# Fitting a minibinder to the thiosulfate sulfurtransferase GlpE

The surface we are looking at belongs to the thiosulfate sulfurtransferase GlpE. It stretches from a strand near the N-terminus, across neighbouring loops, to a helix bearing leucines and positively charged side chains. A 93-residue minibinder covered it, mainly with its third and fourth helices.

Here is the target: MAFYTIYPRDIQNICFQKRVRVVDIREPQEYRKYHYPGAVNIPYSDEDSWCCRFSKYRPLLLYCEYGSTSLLAARKLGKEGYEVYTVIGGANAMQEQLRR

And here is the starting binder: GKSPADQLADKYVKLLEGLMKEPKSELAKLGSKALDILMKFLIEAAKKASPKYKSKLSIAIHEFVRKNQDLWEEDDDESEEEAEAKVKKIILN

In silico complex, binder last:
Amino acid sequence: MAFYTIYPRDIQNICFQKRVRVVDIREPQEYRKYHYPGAVNIPYSDEDSWCCRFSKYRPLLLYCEYGSTSLLAARKLGKEGYEVYTVIGGANAMQEQLRR
Amino acid sequence: GKSPADQLADKYVKLLEGLMKEPKSELAKLGSKALDILMKFLIEAAKKASPKYKSKLSIAIHEFVRKNQDLWEEDDDESEEEAEAKVKKIILN
Repeated sequence: MAFYTIYPRDIQNICFQKRVRVVDIREPQEYRKYHYPGAVNIPYSDEDSWCCRFSKYRPLLLYCEYGSTSLLAARKLGKEGYEVYTVIGGANAMQEQLRR
Repeated sequence: GKSPADQLADKYVKLLEGLMKEPKSELAKLGSKALDILMKFLIEAAKKASPKYKSKLSIAIHEFVRKNQDLWEEDDDESEEEAEAKVKKIILN
């Protein structure tokens, strides 16, 4: 099982081609300021129970603020058999794309 | 000028660049547990840095993982203590 890294510009295509669940793993205050449309907020935790929050029947797309935490989260879920995408540069890069 | 946290992040960008020059066979000797410990350590360092250096280190971490993802796909039976010792040698050198 593997995880995949994608650029912010690829999110729309992945969402269109697959029925991904978009997950914002940041703290709620950051999620409330901005989040990808339709994203659910499930803050990251090192607890093993965090992985139990997710269904395996849909691919997951995770993002954090700058991309590094979601990389660890994606690896953890990939080891558990999930199909996972993570966003290079995180919400910061996603917002920079919108300003263009 | 740079804060201690920013200096450390910059050092770790250079550390990752050096590791990427190593042959894959040498990197494979670390094992997946040591790689996990190293990545968690680097991510914690990125969290403490100012936005410019946090971004720089986070990108370097992504690039390292993107190029070496296969090294993480196999679990090893190394103890956490053995893996931590390997990481300390990398970071302190």

Every structure and binding effect to follow came from computation, not measurement. Each trial made one change to the baseline, meaning the best design up to that point.

## Trial 1: S55V

We begin in binder helix 4, where S55 only grazed the target's loop residue Y66. The predicted verdict on S55V was that it mattered little, so the baseline stayed.

Valine rested more fully against Y66, but binder R66 lost its hydrogen bonds to target T5. The gain and loss may have cancelled.

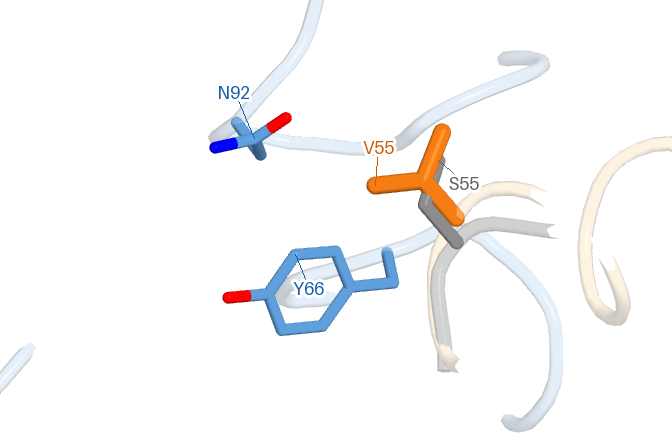
S55V near target Y66 and N92, with the old side chain gray, the new one orange and target residues blue. Here and below, any dashes link polar atoms that lie close in one sampled model; only those that persist from model to model count as bonds in the text.

## Trial 2: R66K

Further along helix 4, R66 hydrogen-bonded to both the backbone and side chain of T5, on the target's strand. With R66K, the modelled grip was tighter than before, and this became the baseline.

Lysine kept the positive charge but only the backbone bond. The contacts did not explain the gain, though a slimmer side chain may have fitted more easily.

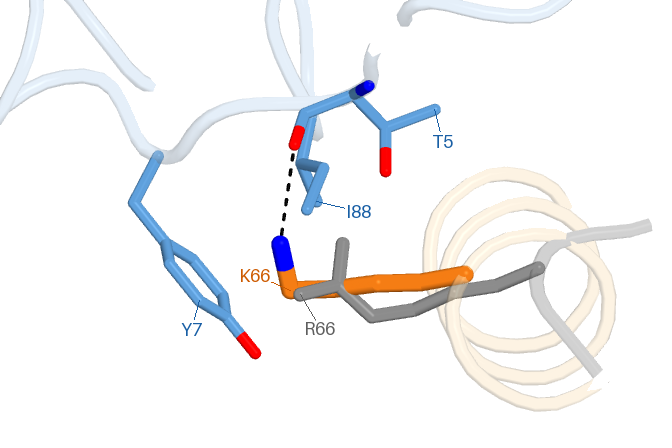
R66K with target T5, Y7 and I88.

## Trial 3: I43V

Over in helix 3, I43 lay against S68 and L72 of the target's helix. In silico, the affinity of I43V improved greatly over the baseline, and I43V/R66K was carried forward.

Valine, one carbon smaller, kept the same partners. Nearby, binder M39 settled onto target L71 and L72, and binder D36 gained a salt bridge to target K79, although helix 4 gave up some contacts. Trimming the side chain probably let helix 3 seat better.

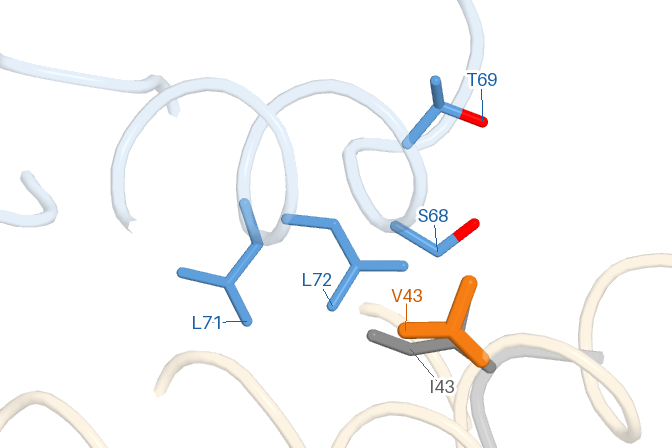
I43V with target S68, T69, L71 and L72.

## Trial 4: E73P

Near the end of helix 4, E73 made only glancing contact with target M1. The E73P variant lost predicted affinity and was set aside.

Proline just brushed target R75, which gained a hydrogen bond to the backbone of binder W72. Proline lacks the amide hydrogen that holds a helix together, so the cost may have arisen in the binder's own structure.

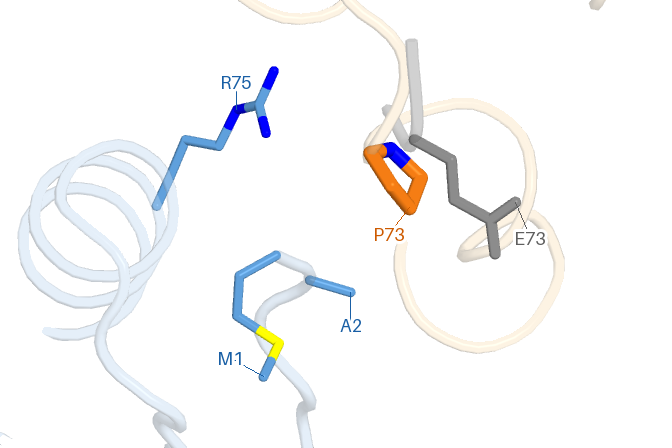
E73P with target M1, A2 and R75.

## Trial 5: M39G

M39, in helix 3, stretched across target L71, L72 and R75. According to the structural model, M39G decreased binding sharply, and methionine stayed.

Glycine made no lasting contact with the target, and binder W72 also came away from target F3. Removing the side chain likely left a hollow over the leucines, and glycine's flexibility may have weakened the helix too.

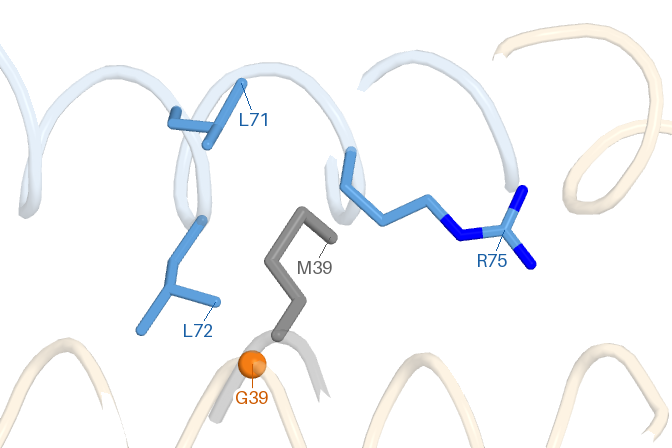
M39G with target L71, L72 and R75.

## Trial 6: V65H

V65, in helix 4, nestled against the target's hydrophobic F3 and L71. The computed verdict on V65H was strongly detrimental, leaving the baseline as it was.

Histidine still touched F3 and even hydrogen-bonded to target T5, but it lost L71, while binder M39 slipped off target L72 and R75. A larger, polar ring apparently disturbed more packing than its hydrogen bond could repay.

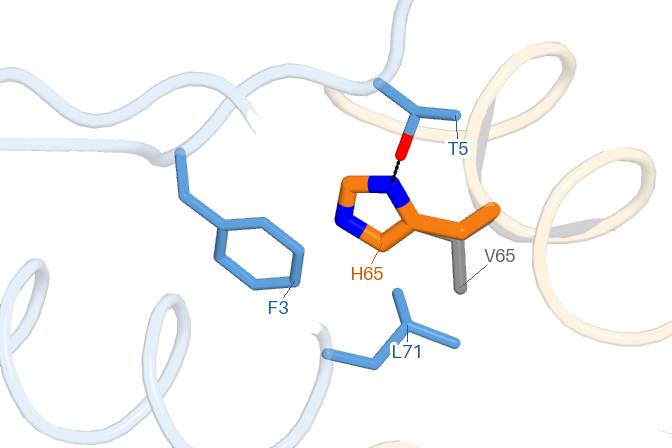
V65H with target F3, T5 and L71.

## Trial 7: S55T

We return to S55 in helix 4, which in this baseline sat against target Y66. The predicted grip of S55T was looser than before, so serine remained.

Threonine only skimmed target Y66 and N92, and binder S58 lost its own contact with Y66. The added methyl group may have nudged that ring away. Branching alone was a doubtful explanation, since valine had been tolerated here in the starting design.

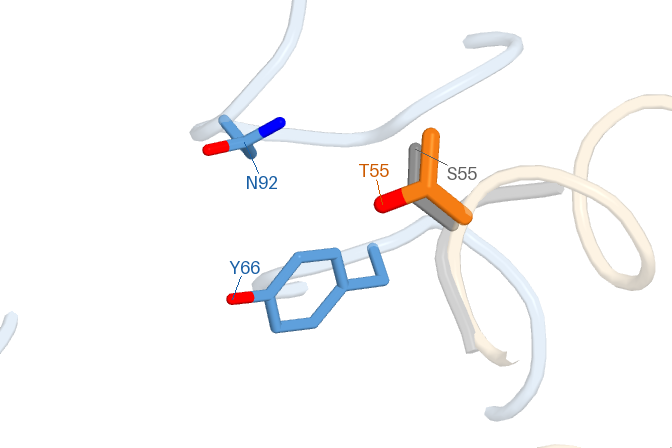
S55T with target Y66 and N92.

## Trial 8: Q69S

From helix 4, Q69 reached the target's strand, hydrogen-bonding to the backbone of F3 and leaning on Y4. The computed affinity of Q69S fell far below the baseline's, and the change was dropped.

Serine touched only target M1, and binder H62 and K66 both lost contacts with target T5. Serine was probably too short to hold the strand as glutamine had.

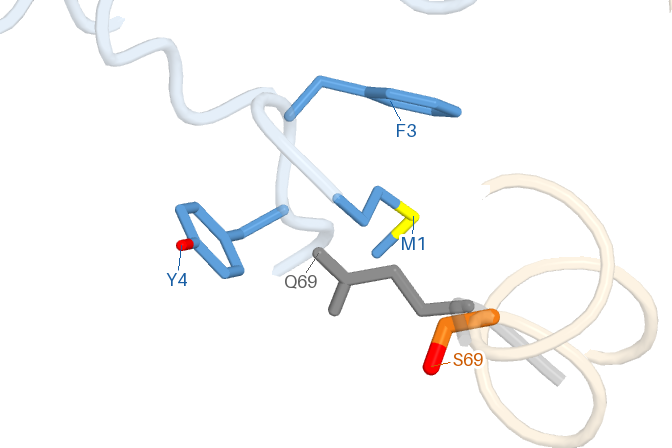
Q69S with target M1, F3 and Y4.

## Trial 9: D36E

D36, in helix 3, formed salt bridges with target R75 and K79. D36E, which kept the charge and added a methylene group, lost a great deal of predicted affinity and was not adopted.

Glutamate held R75 but let go of K79, and binder M39 lost its packing against target L71, L72 and R75. The extra length plausibly propped the two helices apart.

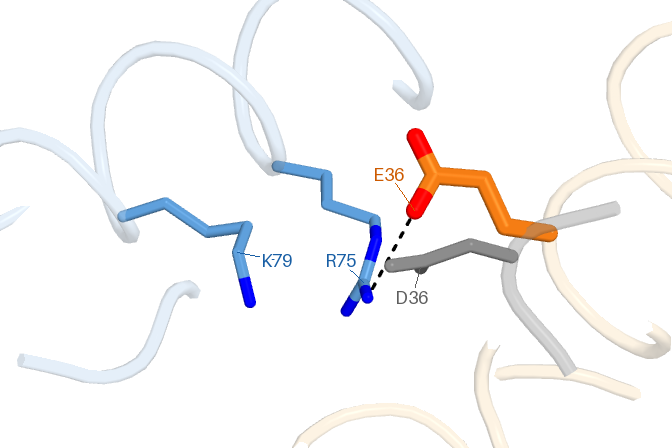
D36E with target R75 and K79.

## Trial 10: S58D

S58, in helix 4, rested on target Y66. In the model, S58D reduced binding severely, so the baseline stood.

Aspartate kept Y66 and added a hydrogen bond to target S68. However, binder I59 parted from target I88, and binder H62 and K66 lost contacts with target T5. A carboxylate is costly to take out of water, and accommodating it may have displaced the helix.

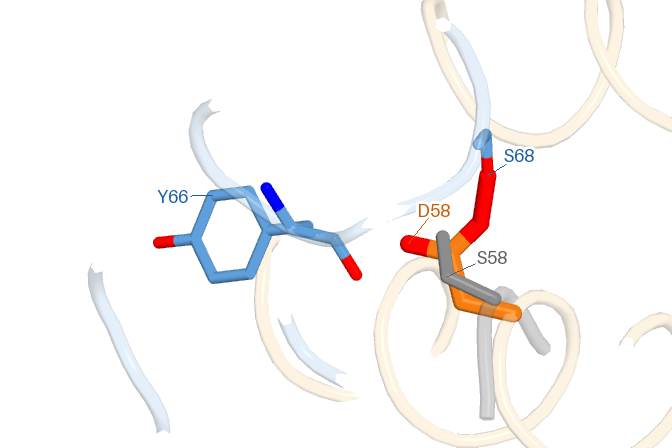
S58D with target Y66 and S68.

## Trial 11: H62A

H62, in the middle of helix 4, touched target T5, G67, L71 and I88, with hydrogen bonds to T5 and the G67 backbone. H62A was scored as about neutral for predicted binding, and the baseline kept its histidine.

Alanine retained only I88, while binder S58 gained a hydrogen bond to target S68. Perhaps histidine's contacts only just paid for burying its polar ring. A well-connected residue, in other words, was not necessarily an essential one.

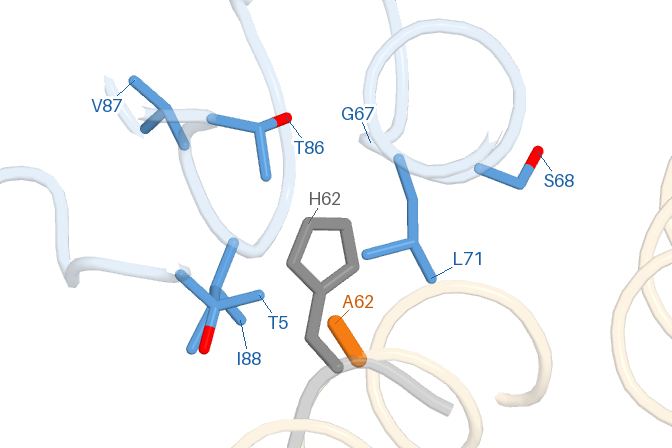
H62A with target T5, G67, S68, L71, T86, V87 and I88.

## Trial 12: E63Y

Next door in helix 4, E63 hydrogen-bonded to the target's loop residue Y7. The modelled grip of E63Y was much looser than before, and glutamate stayed.

The new tyrosine scarcely met Y7. Binder I59 lost target I88, and binder H62 and K66 lost contacts with target T5, suggesting that the bulky ring unsettled its neighbourhood without finding a seat of its own.

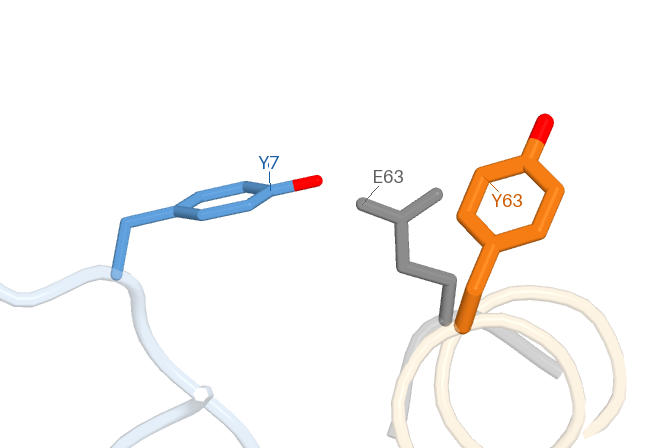
E63Y with target Y7.

## Trial 13: Q69E

Back at Q69 in helix 4, the partners were still target Y4 and the backbone of F3. In silico, the affinity of Q69E declined steeply, and the baseline was retained.

Like serine, glutamate ended up against target M1, with the same losses at target T5. Length could hardly be the cause this time. Glutamine's amide can donate a hydrogen bond and a charged carboxylate cannot, so the position seemed to need both reach and a donor.

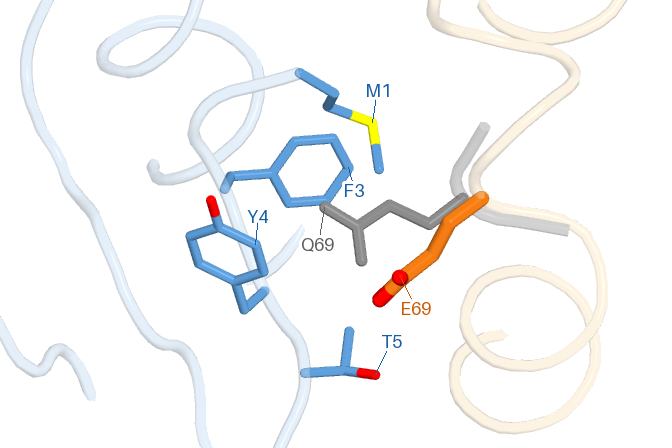
Q69E with target M1, F3, Y4 and T5.

## Trial 14: S58V

S58 in helix 4 still lay against target Y66. The S58V variant gained predicted affinity, making I43V/S58V/R66K the baseline.

Valine fitted against target G67 and S68 instead, and binder K47 also came into contact with S68. Set beside the aspartate result, this suggested a snug site that suited a compact nonpolar group better than a charge.

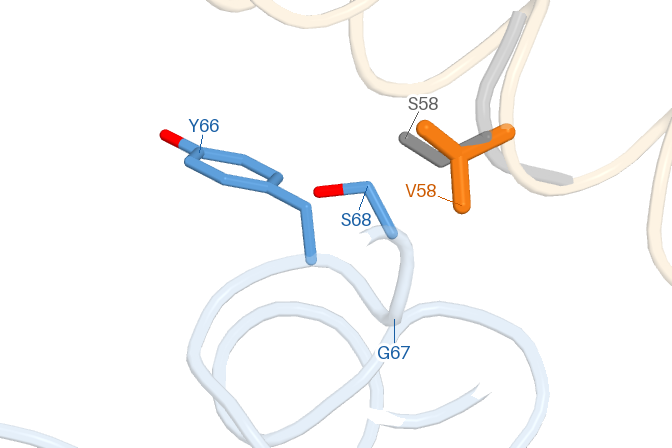
S58V with target Y66, G67 and S68.

## Trial 15: W72V

W72, late in helix 4, spanned F3 on the target's strand and R75 on its helix. According to the structural model, W72V decreased binding greatly, so tryptophan was kept.

Valine found no stable partner. Binder S32 and L35 picked up contacts with R75, but others were lost at target S68 and T5. The broad indole ring had probably filled a gap that valine could not cross.

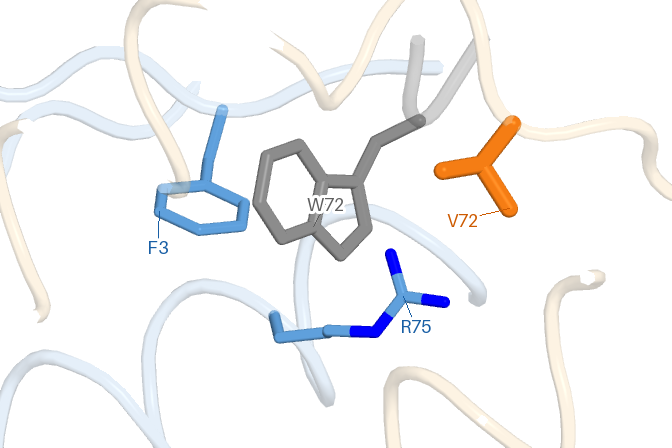
W72V with target F3 and R75.

## Trial 16: E63L

E63 in helix 4 still made its hydrogen bond to target Y7. The computed verdict on E63L was inconsequential, and the baseline did not move.

Leucine lay against Y7, apparently trading the hydrogen bond for nonpolar contact of similar worth. That made tyrosine's earlier penalty look more like a matter of shape than of lost charge.

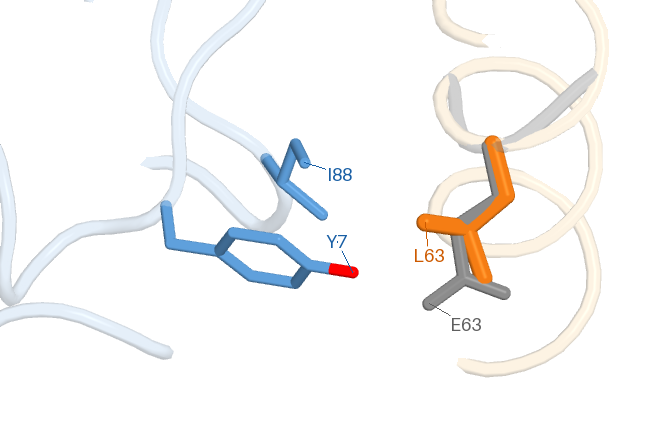
E63L with target Y7 and I88.

## What this target wants from a binder

The best design overall was I43V/S58V/R66K. It was predicted to bind far better than the start, and its interface was modelled with confidence.

Here is its sequence: GKSPADQLADKYVKLLEGLMKEPKSELAKLGSKALDILMKFLVEAAKKASPKYKSKLVIAIHEFVKKNQDLWEEDDDESEEEAEAKVKKIILN

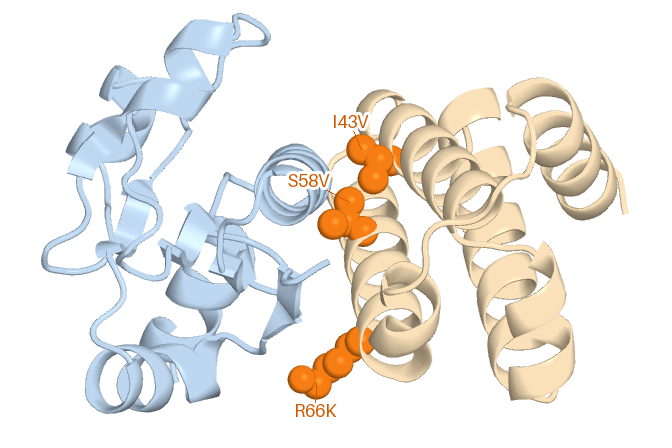
The final complex, with the target pale blue, the binder pale orange and the side chains changed by I43V/S58V/R66K as orange spheres.

On binder helix 3, the predictions favored a close fit to the target's helix. That meant a compact valine at 43, a methionine at 39 to cover target L71 and L72, and a short acid at 36 to pair with target R75 and K79.

On helix 4, they favored small hydrophobic side chains at 58, against target G67 and S68, and at 65, against target F3, with a large aromatic at 72 linking F3 to R75. Along the target's strand, they favored side chains able to donate hydrogen bonds to its backbone: glutamine at 69, and lysine over arginine at 66. There was some freedom at binder position 62, which tolerated alanine, and at 63, which tolerated leucine.

The predictions argued against extra length at 36, threonine at 55, acids at 58 or 69, bulky rings at 63 or 65, proline at 73, and cutting back the side chains at 39, 69 or 72. Across this surface, they favored side chains that fitted and left their neighbours seated over those that added a hydrogen bond at the expense of the surrounding packing.